# Minibinder changes against a Streptomyces Imm1 family immunity protein

The target was an Imm1 family immunity protein from Streptomyces, possibly a single domain of it. All structures and binding outcomes here were predicted computationally, and nothing was measured.

Target sequence: MVGEDGEHVESVLSVGVNSESGYGALIWWCEDASVERVAAAAGVEVAEHVWVSVNPSPPDRDPKVTSDPWCPSYFDRISALPLTEIRAAVEEYFRTGDGLRPSGIEWAKGNFNGEFYSDGK

Starting design: MRRRRRRRFFRLREAIEALRRRLGSRRSRIRLRLSFEGAEPSAEAEEWLAELLEAMAKAVAESKSDSFEIDIIFSKSAENWFLKIKFVRAN

The 91-residue binder laid its third strand alongside a target strand, with W81, L83, I85 and F87 making backbone hydrogen bonds to target V17, V15, L13 and S11, respectively. Its second helix rested against the target helix spanning L83 to R95, while N80 and F82 reached the target loop around T66 and P69.

Each candidate was built on the current lead, initially this design, and compared with it. Residues belong to the binder unless marked as the target's.

## 1. S65->I

Isoleucine at this loop position gave a predicted gain. Serine had touched target G97; isoleucine kept that contact and also reached target H8, so the larger nonpolar side chain probably filled the space between them better. This candidate became the current lead.

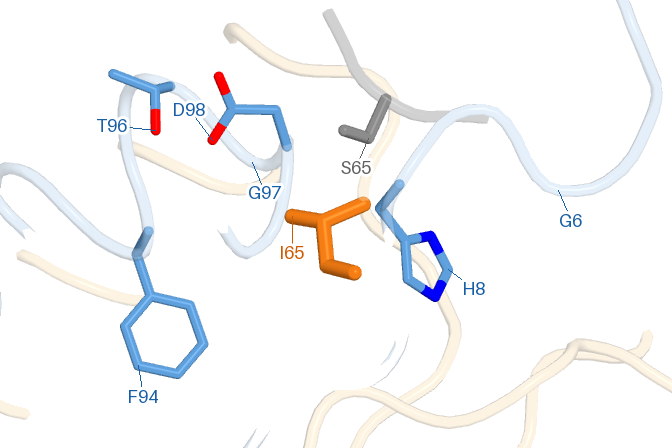
S65->I near target H8 and G97, with the old side chain gray, the new one orange and target residues blue. In every panel, a dashed line is a polar contact in that particular model; some don't hold up in repeat predictions, and the text doesn't count them.

## 2. F87->P

Proline in strand 3 was predicted to weaken binding and was dropped. F87 had packed against target H8, Y93, F94, G97 and G99, of which proline retained only H8 and Y93. Strand pairing with target S11 also disappeared, plausibly because proline has no backbone NH to donate.

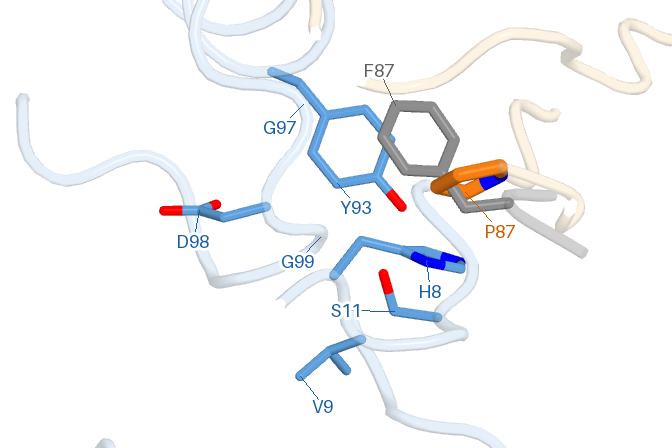
F87->P with target H8, S11, Y93, G97 and G99.

## 3. N80->S + F82->R

This strand 3 pair ranked worse and was set aside. S80 still hydrogen-bonded to target T66 but no longer touched target N18. R82 exchanged the ring's packing on target G16 and T66 through P69 for a hydrogen bond to target S14, perhaps a poor trade, although neither change was tested alone.

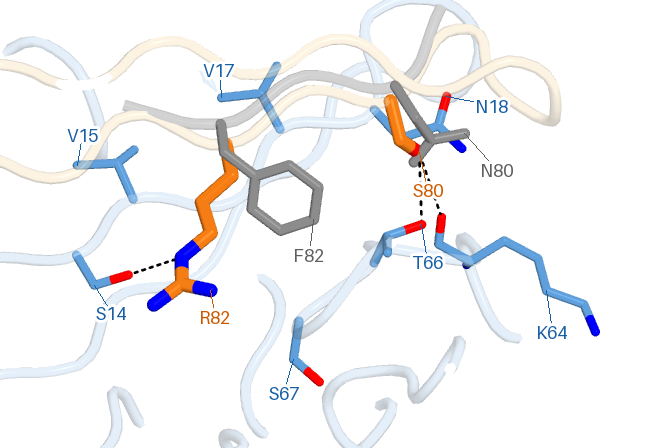
N80->S + F82->R with target S14, N18, T66 and S67.

## 4. L52->I + E62->D

These conservative changes to helix 2 left the ranking essentially level, and the lead stood. Isoleucine met target R87 and V90 as leucine had, while aspartate, like glutamate, only grazed target R95.

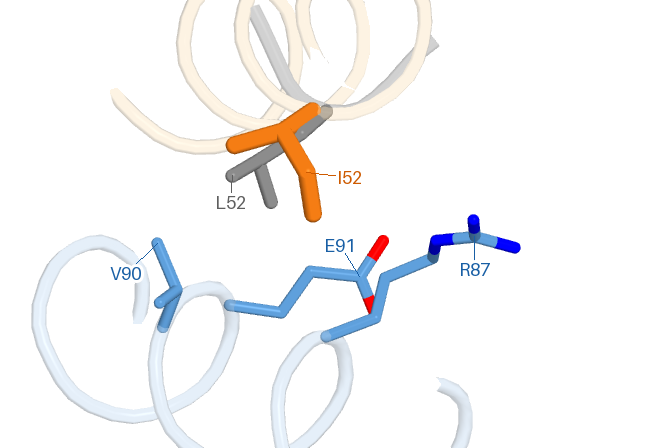
L52->I with target R87, V90 and E91.

## 5. F82->V + F87->Q

Replacing both strand 3 rings brought a predicted loss, so neither change was kept. V82 touched only target P69. Q87 preserved the pairing with target S11 and hydrogen-bonded to the backbone of target Y93 and G99, but lost packing on target H8, F94 and G99. The new polar bonds apparently did not repay the lost packing.

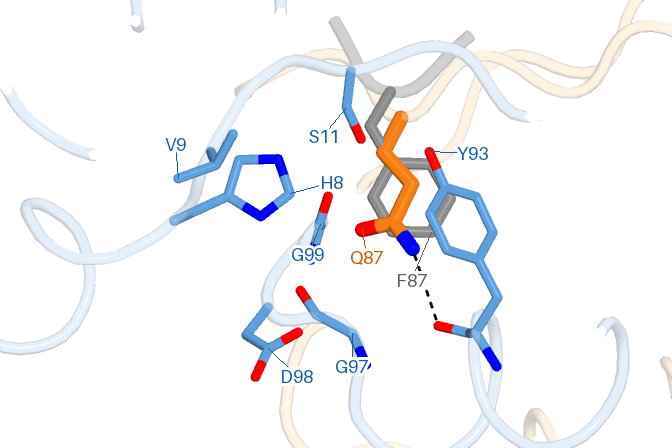
F87->Q with target H8, S11, Y93 and G99.

## 6. E79->I + V88->A

The modelled interface deteriorated with these changes to the loops flanking strand 3, and the lead was retained. I79 reproduced glutamate's backbone pairing with target S19 and its contact with target E20. A88 lost the backbone hydrogen bond to target H8, possibly loosening that end of the strand.

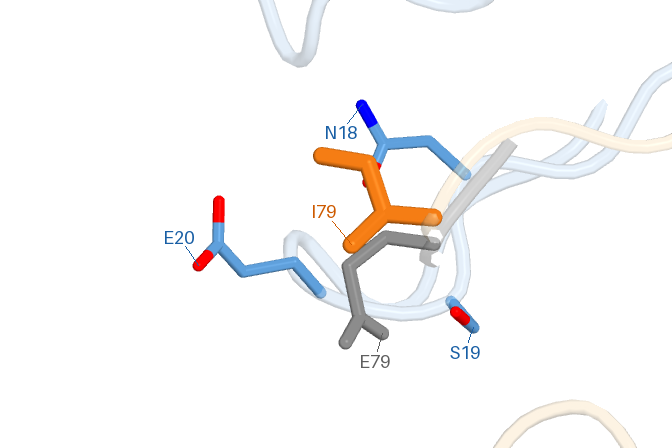
E79->I with target N18, S19 and E20.

## 7. I85->Q + R89->K

This candidate ranked worse and was discarded. In strand 3, I85 had paired with target L13 and packed against target L13, Y93 and F94; loop residue R89 had bonded to target E10. The binder adopted a different pose, with neither replacement in steady contact. Glutamine may have been too polar for that hydrophobic patch.

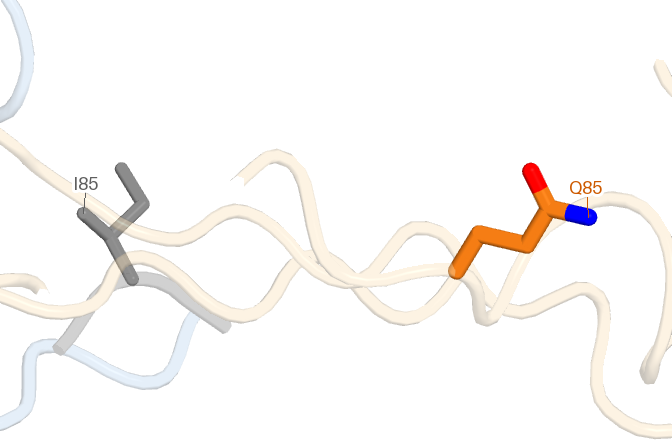
I85->Q, with the old binder laid onto the new pose and no target residue close enough to draw.

## 8. I70->Y + R89->N

A predicted loss followed, leaving the lead in place. I70 in strand 2 had only brushed target F94, and tyrosine found no stable contact. N89 kept the backbone bond to target E10, shifted its packing to target H8 and bonded there too. Elsewhere, S63 lost its hydrogen bond to the backbone of target F94, which may have contributed.

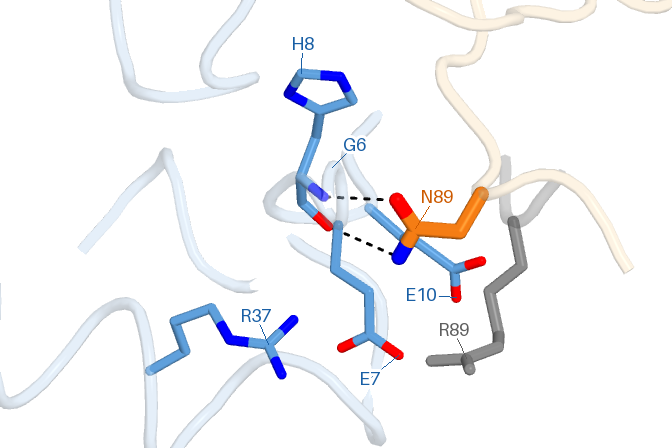
R89->N with target H8, E10 and R37.

## 9. A59->V + S63->R

These changes, in helix 2 and the following loop, were predicted to weaken binding and were not kept. V59 touched target F94 and R95 as alanine had. R63 bonded to the backbone of target R95 instead of target F94, and F87 lost contact with target F94. Larger side chains may have crowded this end of the target helix.

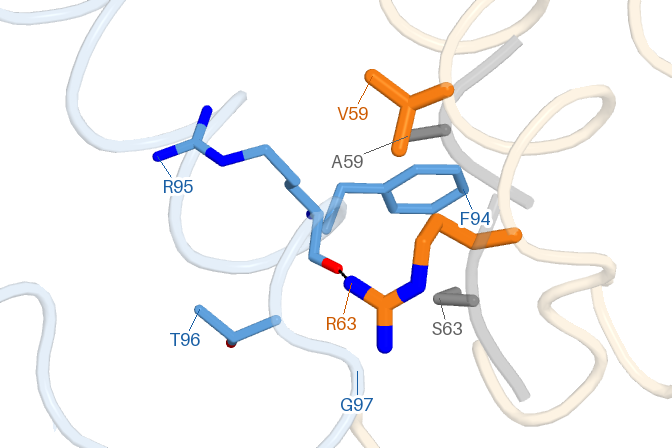
A59->V + S63->R with target F94, R95 and G97.

## 10. L83->Y + K84->E

Changing these strand 3 neighbors caused a large predicted loss, and the lead stayed. L83 had paired with and packed on target V15, while K84 had touched target V12. Both lost steady contact as the pose shifted, bringing R31 into backbone pairing with target S11. Tyrosine may have been too bulky, but the charge reversal could also have mattered.

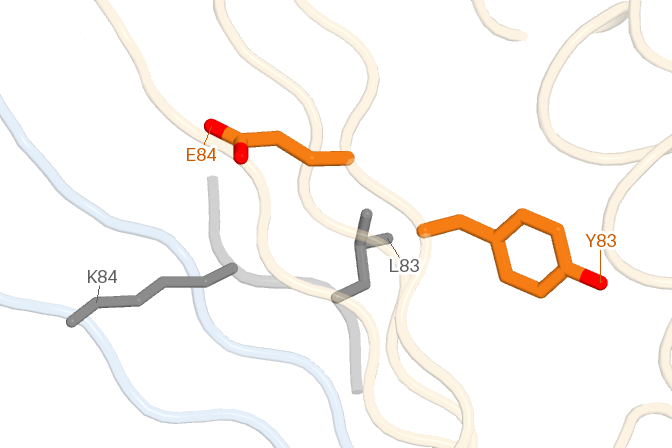
L83->Y + K84->E, with the old binder laid onto the new pose and no target residue near enough to draw.

## 11. L83->V

Valine alone ranked far worse and was rejected. It retained both the pairing and the packing with target V15, although F82 lost target T66 and D68, and R89 lost its backbone bond to target E10. These shifts did not readily explain so large a drop; leucine's longer reach may have helped seat the strand.

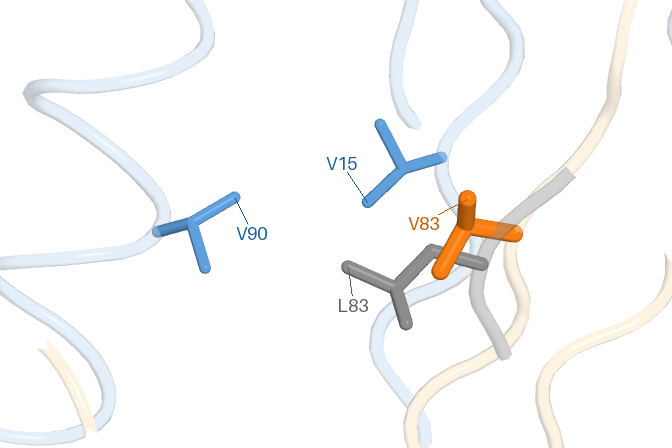
L83->V with target V15 and V90.

## 12. L52->R + L83->M

The modelled interface deteriorated sharply, so this pair was dropped. R52 lost leucine's contact with target V90 and placed a positive charge beside target R87. M83 kept the backbone pairing with target V15 but stopped packing on it. Charge repulsion and poorer hydrophobic fit were both plausible causes.

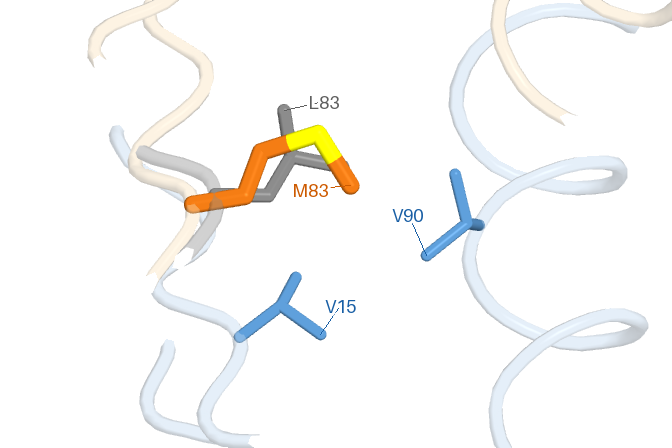
L83->M with target V15 and V90.

## 13. I73->Q + N80->S

The combination gave a predicted loss and was not carried forward. I73 in strand 2 had packed on target P69 and W70, whereas glutamine made no lasting contact. S80 kept target N18 and T66 and added bonds to the backbone of target K64 and T66. Losing the nonpolar contact may have outweighed these, although the earlier S80 candidate had also ranked worse.

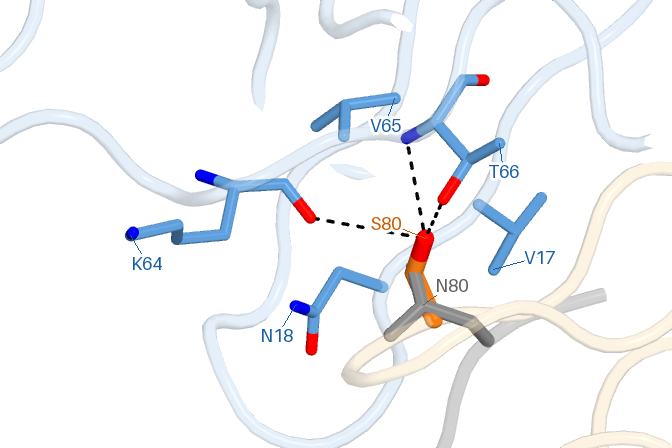
N80->S with target N18, K64 and T66.

## 14. W81->I + F82->V

These strand 3 changes were predicted to strengthen binding, and both entered the current lead. I81 kept the backbone pairing with target V17 but gave up tryptophan's packing there and its bond to target S19. V82 retained only target T66 and P69.

The contacts did not explain the gain, though beta-branched residues generally favor strands and may have steadied this one. V82 had also appeared in candidate 5, hinting that Q87 drove that loss.

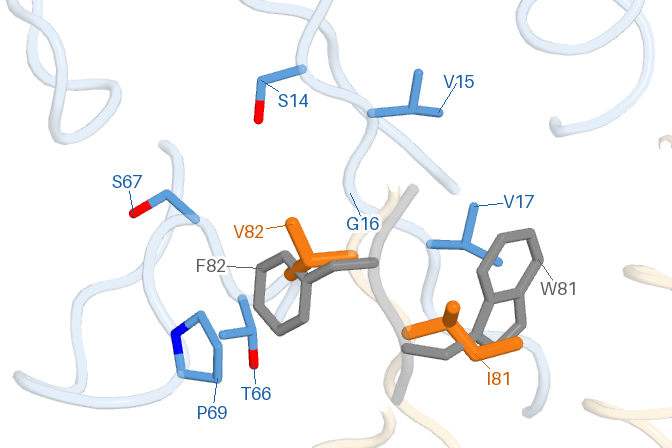
W81->I + F82->V with target V17, T66 and P69.

## 15. E37->G + W48->Y

This pair ranked about the same and did not replace the lead. Glycine in the loop gave up glutamate's hydrogen bond and packing with target W70. In helix 2, Y48 still packed on target V17 and L83, losing target I86 but bonding to the backbone of target L83 and R87. Gains and losses may have cancelled.

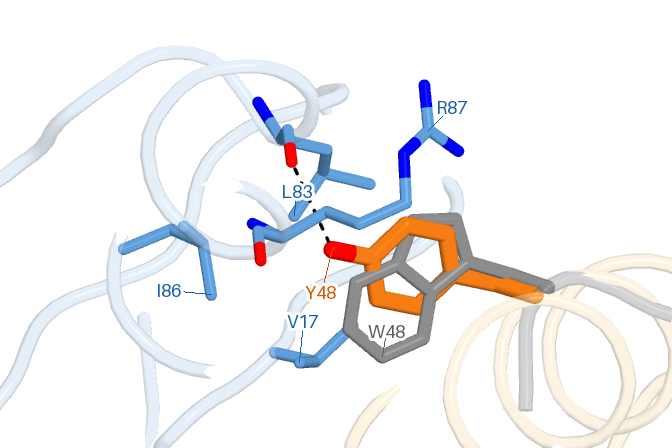
W48->Y with target V17, L83, I86 and R87.

## 16. N80->L + K84->S

Binding was predicted to weaken greatly, and the candidate was discarded. N80 had packed on target N18 and T66 and hydrogen-bonded to the latter's side chain and backbone. Leucine, whose side chain cannot form such bonds, only skimmed them. Position 84 had little contact before or after, making N80 the likelier source of the loss.

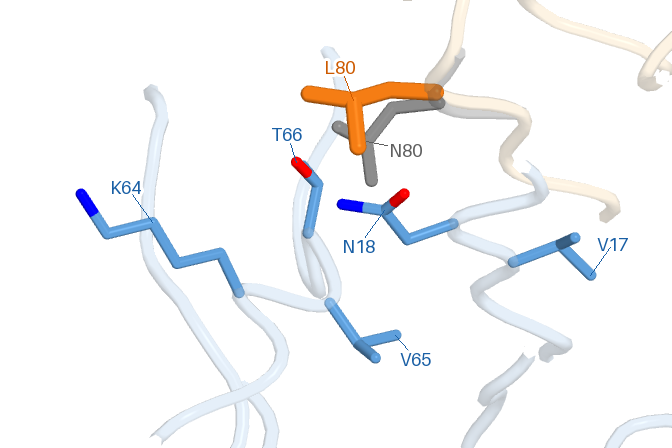
N80->L with target V17, N18 and T66.

## 17. A59->V + F68->Y

The result was a predicted loss, and the lead held. V59 and, in strand 2, Y68 both kept their contacts with target F94. As in candidate 9, however, S63's bond and F87's packing to that residue disappeared. The recurrence suggested that valine crowded the site, though it was never tested alone.

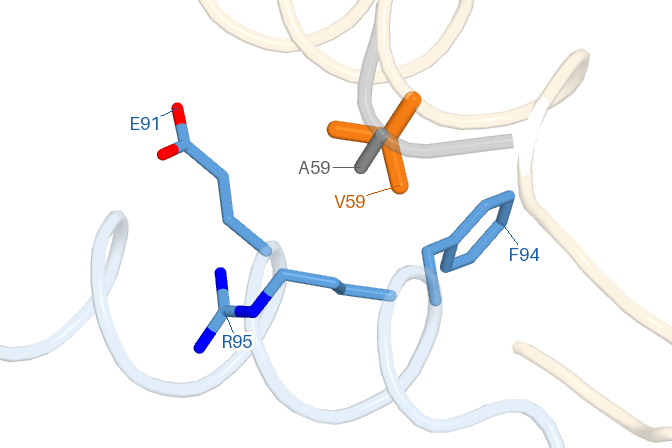
A59->V with target E91, F94 and R95.

## 18. I81->L + F87->Q

This strand 3 pair ranked worse and was left behind. L81 kept its backbone pairing and added packing on target V17. Q87 again held the pairing with target S11 while losing target H8, F94 and G99, reinforcing the inference that this pocket preferred an aromatic ring.

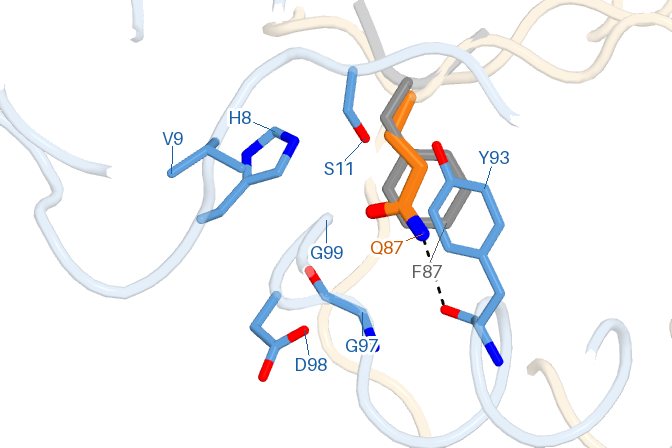
F87->Q with target H8, Y93, G97 and G99.

## 19. E44->R + K86->R

The modelled interface improved, and both changes joined the current lead. In helix 2, E44 had scarcely reached target S19; arginine bonded to its backbone and packed on target S19 and E20. R86 in strand 3 touched target V12 as lysine had. A positive charge near acidic target E20 may have helped, though the pair was not separated.

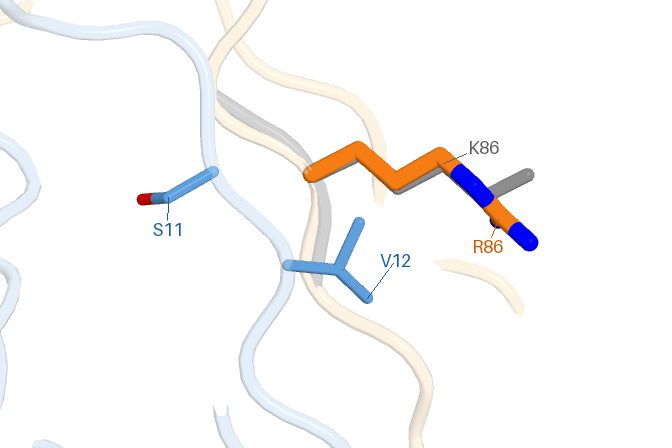
K86->R with target S11 and V12.

## The resulting design and what the target favors

The best design carried E44->R + S65->I + W81->I + F82->V + K86->R. It ranked far better than the start, with a confidently predicted interface.

Final sequence: MRRRRRRRFFRLREAIEALRRRLGSRRSRIRLRLSFEGAEPSARAEEWLAELLEAMAKAVAESKIDSFEIDIIFSKSAENIVLKIRFVRAN

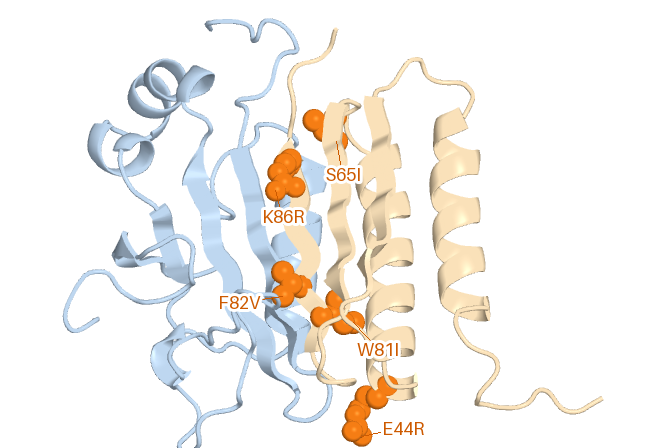
The whole final complex, with the target pale blue, the binder pale orange and side chains differing from the start as orange spheres.

The predictions favor a binder strand paired with target S11 through V17, carrying leucine at 83, a hydrophobic residue at 85 and phenylalanine at 87 against target Y93 and F94. Beta-branched residues at 81 and 82 worked together, and asparagine at 80 suited the polar surface around target T66.

Around that strand, the models favor nonpolar side chains at 52 against target V90, at 65 beside target H8 and at 73 against target P69 and W70. Either tryptophan or tyrosine served at 48. Small residues at 59 and 63 seemed to suit the end of the target helix, and arginine at 44 appeared useful near target S19 and E20.

The predictions argue against proline at 87, replacing L83 even conservatively and, on evidence from paired changes, glutamine at hydrophobic contacts, leucine at 80 or a positive charge at 52 beside target R87.